Engineer: The target is a bacterial translation elongation factor-like protein, possibly a single domain of it: MNLADKGKKLGIVTHFYDKIGVGIVKLDSNLKVGDKLKFSGNNTDFEQVISQMQFDHKDIETAKKGQEVGIKLDGVVKKGDSAYIL

The starting design is a minibinder of 74 residues: MLSLLEIVDRRQEEIAEKAKSVEELKRELEELLRKVERIVEENGGDPELVRILGRSYIAANWYIKIAEEAAAAQ

Predicted starting complex, target first:
Amino acid sequence: MNLADKGKKLGIVTHFYDKIGVGIVKLDSNLKVGDKLKFSGNNTDFEQVISQMQFDHKDIETAKKGQEVGIKLDGVVKKGDSAYIL
Amino acid sequence: MLSLLEIVDRRQEEIAEKAKSVEELKRELEELLRKVERIVEENGGDPELVRILGRSYIAANWYIKIAEEAAAAQ
């Protein structure tokens, strides 16, 4: 098993808007559009490249450790799922 | 008993389902979020309520963005 498959811990999912496919992630690391993430939990296991995210009232290209950001997700997540930067 | 977050989530979904235009969608979502802002103010800016408001703004912006893209495609 390659440790690179897990990547660096990015943060935790704090909420999911299932009707629009948007996950709220509390960041433990900086993040930018174009980064590849892995989401992992009991019933969650998928990867995606970040194409759109928001903070406050607007689209952002970069986000900082400590922020809660909205990310358009390719899959379904639950509160408490982990996110990793690959 | 539903939490404030769940109440606001459901109301945003209802607004998005019923709105007949992007303009109506924006107006209704802004009105809803003004009510949530008043709740935050009435409760002294409680940090959990502030987080709910912030998340609800993110969702509203995505609802609007999706509607704008759909309108532009037609």
């Amino acid at each position: 098993m390659n440790l690179a498959d897990k990547g660096k811990k990015l943060g935790i999912v704090t909420h999911f808007y299932d009707k629009i496919g948007v996950g709220i992630v509390k960041l433990d690391s900086n993040l930018k559009v174009g980064d590849k993430l892995k989401f992992s939990g009991n019933n969650t296991d998928f990867e995606q490249v970040i194409s759109q995210m928001q903070f406050d009232h607007k689209d952002i290209e970069t986000a900082k450790k400590g922020q809660e950001v909205g990310i358009k997700l390719d899959g379904v997540v639950k509160k408490g799922d982990s996110a990793y930067i690959l | 008993m539903l939490s404030l977050l769940e109440i606001v989530d459901r109301r945003q979904e209802e607004i998005a389902e019923k709105a007949k235009s992007v303009e109506e969608l924006k107006r209704e979502l802004e009105e809803l979020l003004r009510k949530v802002e008043r709740i935050v103010e009435e409760n002294g800016g409680d940090p959990e309520l502030v987080r709910i408001l912030g998340r609800s703004y993110i969702a509203a912006n995505w609802y609007i963005k999706i509607a704008e893209e759909a309108a532009a495609a037609q």

How does it sit?

Analyst: All the structures and binding effects here are computed, not measured. The binder's third helix lies across the target's strands and adjoining loops, meeting target residues that include Ile20, Val22, Ile24 and Gln54. Its first helix reaches target His15, Tyr17 and Lys19.

Engineer: Each round mutates the best design so far and is compared with it. What does Tyr63Met do to the starting binder?

Analyst: It is expected to reduce affinity sharply. Tyr63, in the third helix, rests against target Ile20, and with methionine there is no reliable binding pose. A flexible chain may be a poor substitute for a flat ring against that loop.

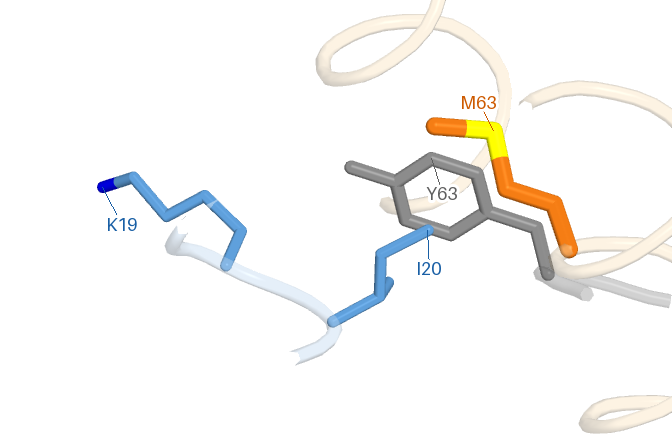
Tyr63Met, with the old side chain in gray, the new one in orange, and target Lys19 and Ile20 in blue. Here and below, any dashes link polar atoms that lie close in one sampled model; only those that persist from model to model count as bonds in the text.

Engineer: What about Ala59Leu/Ile66Arg, on the same helix?

Analyst: The pair is expected to reduce affinity. Leu59 keeps alanine's contact with target Tyr17 and adds Ile20, while Arg66 stays against target Ile20 and hydrogen-bonds to the Lys19 backbone. Despite these and other gains, binder Leu5 and Asp9 both lose target His15, suggesting that the first helix shifts.

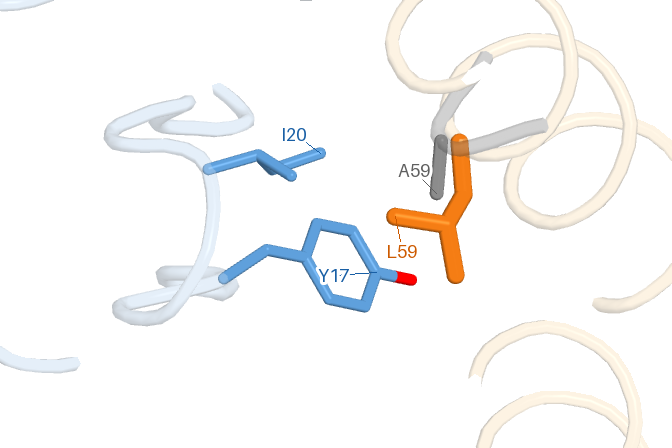
Ala59Leu beside target Tyr17 and Ile20.

Engineer: And Ala59Tyr alone?

Analyst: Reduced affinity is expected here too. Tyrosine reaches target Ile20 as well as Tyr17, but binder Leu5 again leaves target His15. Extra bulk at position 59 may keep the rest of the binder from settling.

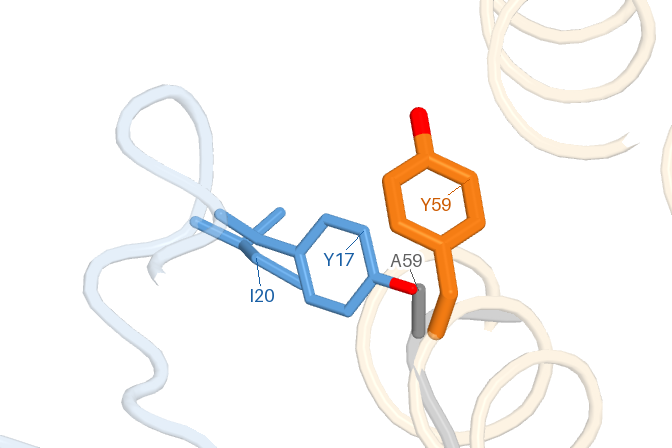
Ala59Tyr with target Tyr17 and Ile20.

Engineer: How does Arg55Met/Ala59Leu fare?

Analyst: It is expected to reduce affinity. Arg55, in the third helix, touches target Ile24 and makes a salt bridge with Glu68 and a backbone hydrogen bond with Tyr17. Methionine trades these for contact with target His15, which binder Leu5 and Asp9 lose. Leu59 adds target Ile20, and binder Arg51 takes over the salt bridge. Either mutation could be responsible.

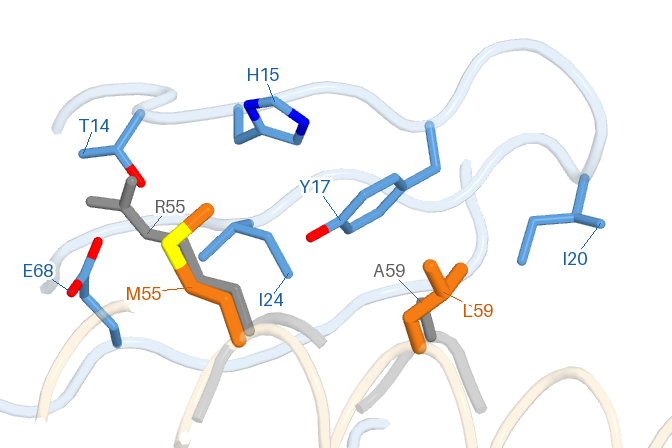
Arg55Met/Ala59Leu among target His15, Tyr17, Ile20, Ile24 and Glu68.

Engineer: What happens with Trp62Leu?

Analyst: A large reduction in affinity is expected. Trp62 extends from the third helix over target Val22, Gln52, Gln54 and Lys72, and the leucine variant cannot be placed with confidence. Leucine is hydrophobic too, but probably too small to span those strands.

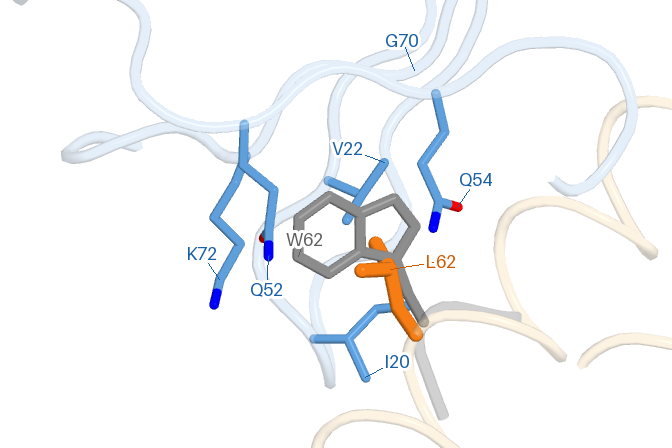
Trp62Leu facing target Val22, Gln52, Gln54 and Lys72.

Engineer: And Trp62Tyr/Ile66Val?

Analyst: This is expected to reduce affinity. Both side chains shrink, one over the target's strands and the other where Ile66 meets target Ile20. Lost packing is plausible, though no dependable pose shows the new contacts.

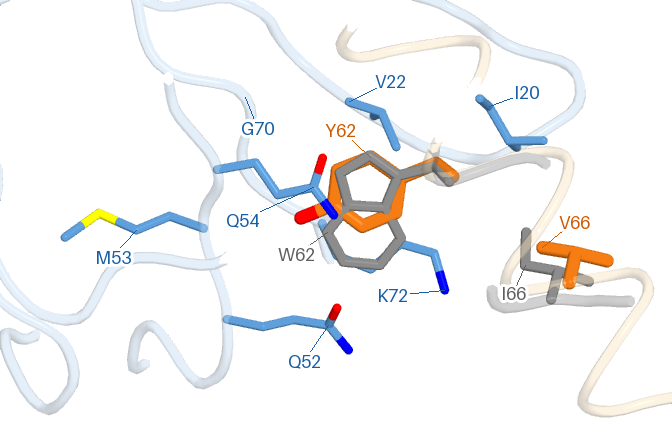
Trp62Tyr/Ile66Val near target Ile20, Val22, Gln54 and Lys72.

Engineer: What comes of Gln12Gly/Tyr63Ile?

Analyst: Together they are expected to reduce affinity greatly. Gln12 only grazes target Tyr17, Tyr63 lies on target Ile20, and the variant has no clear placement. Glycine may loosen the first helix, and isoleucine lacks the ring, but this round cannot separate those effects.

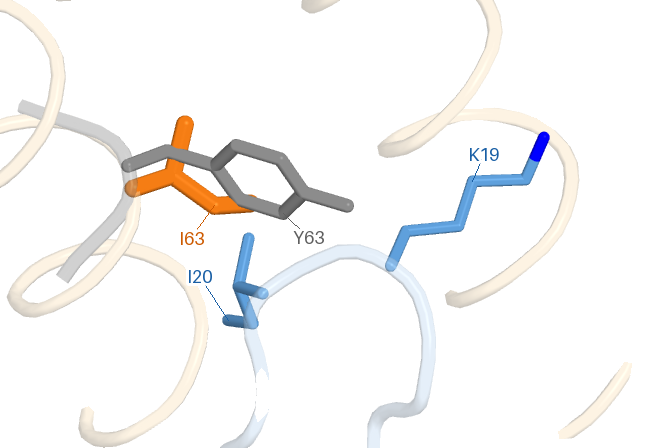
Tyr63Ile next to target Lys19 and Ile20.

Engineer: How about Trp62Asn?

Analyst: Expected affinity is much reduced, and no trustworthy pose emerges. Small, polar asparagine presumably cannot cover target Val22 and the neighboring side chains as tryptophan's broad ring does.

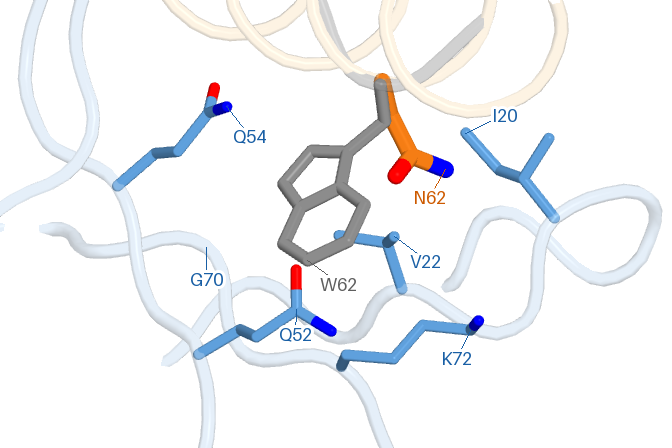
Trp62Asn laid onto the earlier design's pose, with target Val22, Gln52, Gln54 and Lys72.

Engineer: What does Leu5Thr do in the first helix?

Analyst: It is expected to enhance affinity greatly, and this becomes the best design so far. Leucine rests on target His15, whereas the smaller, polar threonine only brushes it. Binder Arg55 gains contact with that histidine and loses its salt bridge to target Glu68. These contacts don't explain so large a gain.

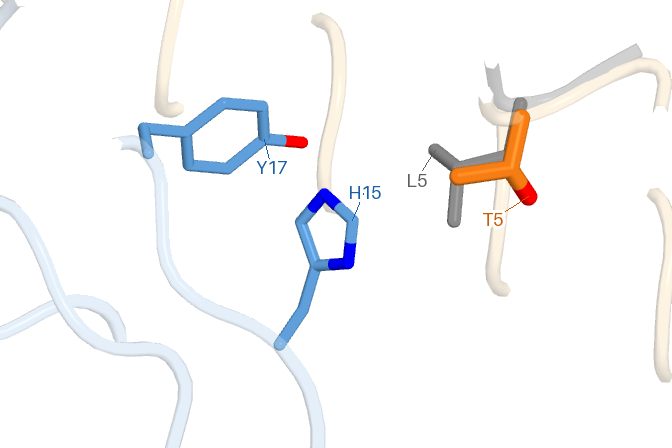
Leu5Thr beside target His15 and Tyr17.

Engineer: With Thr5 carried forward, what about Arg55Glu/Ser56Asp?

Analyst: That is expected to reduce affinity severely. Arg55 engages target His15, Tyr17 and Ile24, while Ser56 just reaches Tyr17. The variant's pose is uncertain, but two new acidic side chains could be repelled by target Glu68.

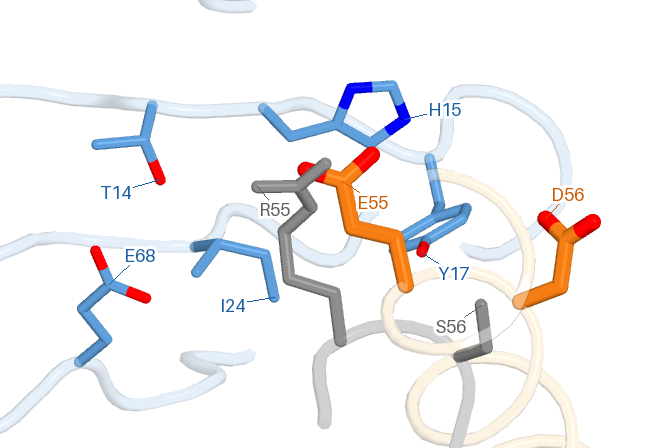
Arg55Glu/Ser56Asp with target His15, Tyr17, Ile24 and Glu68.

Engineer: And Tyr63Met/Lys65Asn?

Analyst: A steep reduction in affinity is expected, with no reliable pose. Lys65, in the third helix, hydrogen-bonds to target Gln52 and forms a salt bridge with target Asp59, and asparagine is shorter and neutral. However, Tyr63Met was already very costly alone, so Asn65's share is unclear.

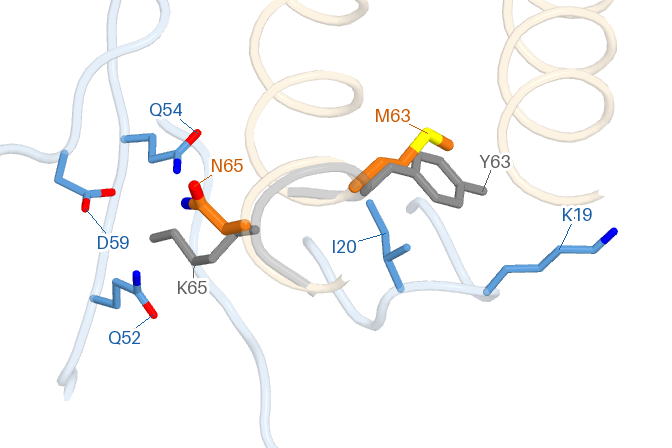
Tyr63Met/Lys65Asn near target Ile20, Gln52 and Asp59.

Engineer: What does Lys65His do by itself?

Analyst: It is expected to reduce affinity. Histidine scarcely reaches target Gln52, and both the hydrogen bond and the salt bridge to target Asp59 disappear. The site seems to suit lysine's length and positive charge.

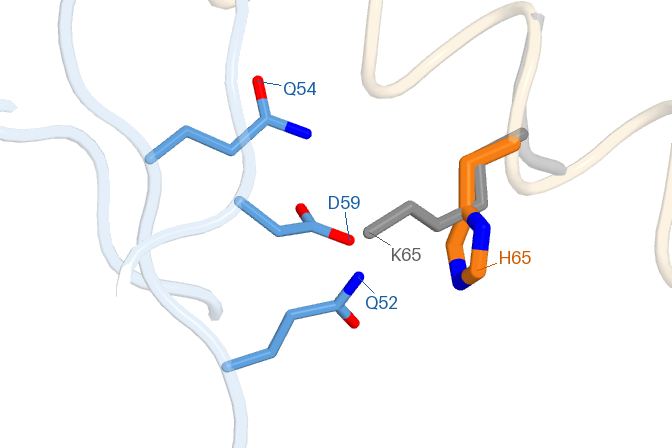
Lys65His with target Gln52, Gln54 and Asp59.

Engineer: Back in the first helix, how does Asp9Val fare?

Analyst: The mutation is expected to reduce affinity. Valine keeps aspartate's contact with target Tyr17 but cannot make its hydrogen bond to His15. Binder Arg55 also leaves target His15 and regains Glu68. A polar partner for that histidine appears useful.

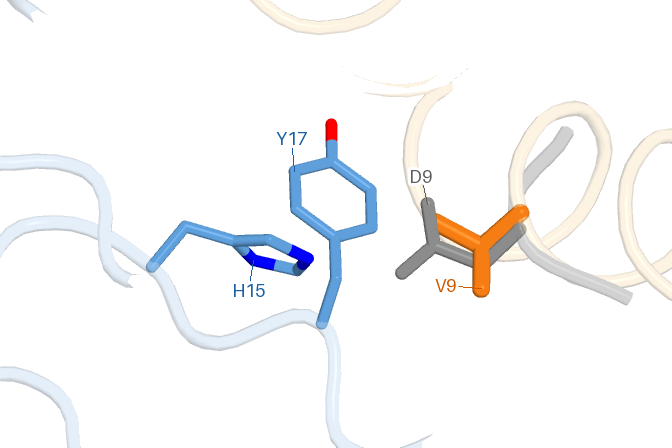
Asp9Val beside target His15 and Tyr17.

Engineer: What about Asp9His/Tyr57Arg?

Analyst: This pair is expected to enhance affinity, and both join Thr5 in the best design so far. His9 preserves the hydrogen bond to target His15 and the contact with Tyr17. In the third helix, Arg57 lies against target His57 as tyrosine did, and adds a salt bridge to target Asp56. Binder Arg55 also pairs with target Glu68 again. A more positive binder may suit these acidic residues, though neither mutation can be credited alone.

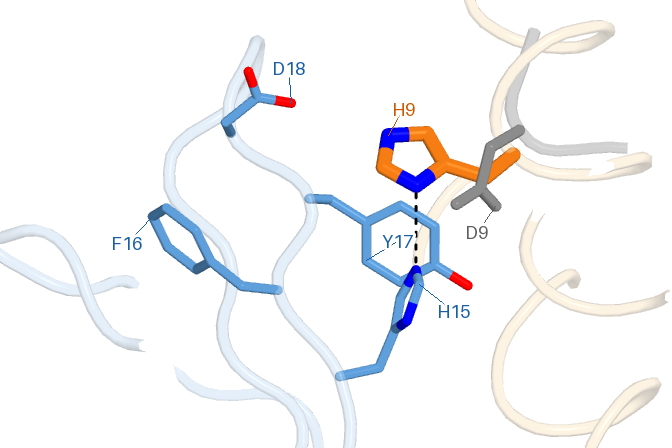
Asp9His among target His15, Phe16, Tyr17 and Asp18.

Engineer: From there, what does Asn61Gln/Trp62Tyr do?

Analyst: It is expected to reduce affinity substantially. Asn61 hydrogen-bonds to target Gln54, next to the patch that Trp62 covers, and the variant has no convincing pose. The smaller ring fits the earlier losses at position 62, but the longer glutamine may contribute too.

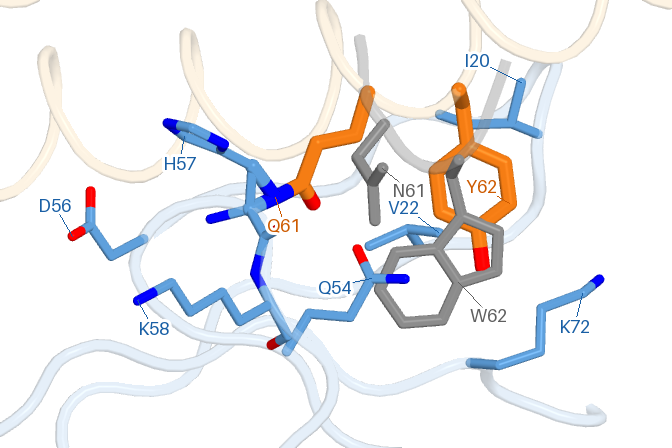
Asn61Gln/Trp62Tyr facing target Val22, Gln54, His57 and Lys72.

Engineer: And Thr5Leu/Ile66Asp?

Analyst: Enhanced affinity is expected, so both are kept. Leu5, the starting residue, contacts target His15, as Thr5 does by this stage. Asp66 exchanges isoleucine's contact with target Ile20 for a salt bridge to Lys72, while binder Ile58 loses a contact with target Phe55. The new charge pair is a plausible cause, since threonine was favored at position 5 earlier, but it is not isolated.

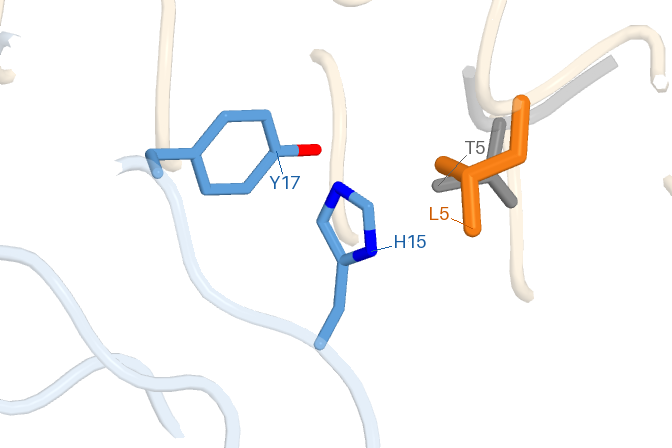
Thr5Leu next to target His15 and Tyr17.

Engineer: How does Ile58Thr/Asn61Leu compare?

Analyst: It is expected to reduce affinity. Ile58, in the third helix, nestles against target Ile24, Gln54 and Gly70, which threonine only skims. Leu61 still touches target Gln54 and His57, but loses asparagine's hydrogen bonds to Gln54 and the His57 backbone. Both looser packing and lost polar bonds could matter.

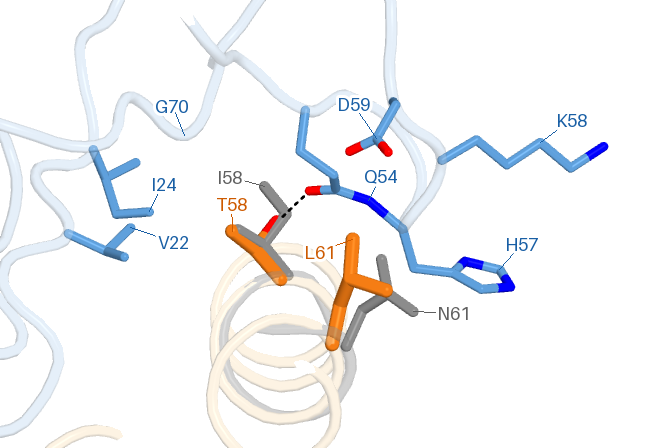
Ile58Thr/Asn61Leu among target Ile24, Gln54, His57 and Gly70.

Engineer: Which design is best overall?

Analyst: The one carrying Asp9His/Tyr57Arg/Ile66Asp, with position 5 back to leucine. Its interface is confidently predicted, and its expected affinity is greatly enhanced over the start.

Its sequence is: MLSLLEIVHRRQEEIAEKAKSVEELKRELEELLRKVERIVEENGGDPELVRILGRSRIAANWYIKDAEEAAAAQ

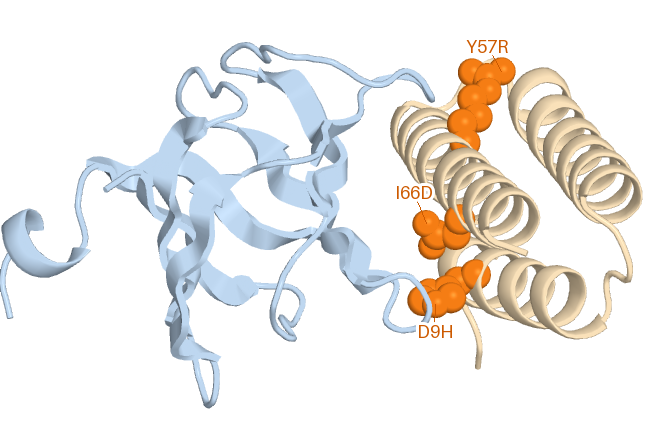
The whole final complex, with the target in pale blue, the binder in pale orange, and the side chains of Asp9His/Tyr57Arg/Ile66Asp as orange spheres.

Engineer: So what does this target want from a binder?

Analyst: The predictions favor a helix with a hydrophobic center: broad Trp62 over target Val22 and its neighbors, aromatic Tyr63 against target Ile20, and a small Ala59 by target Tyr17. Around it, they favor a long, positive Lys65 for target Gln52 and Asp59, and a hydrogen-bonding residue at position 9 for target His15.

Paired mutations give less direct support for binder Ile58 against target Ile24, Asn61 bonding to target Gln54, Arg55 near target Glu68, and Asp66 near target Lys72. Binder Arg57 also arrives in a favorable pair, but its salt bridge is not among the final modelled contacts, and the preference at position 5 remains unsettled.

The predictions argue against shrinking Trp62, removing the ring at 63, adding bulk at 59, or making 55 and 56 both acidic. They also caution against gaining a local contact at the cost of others across the interface.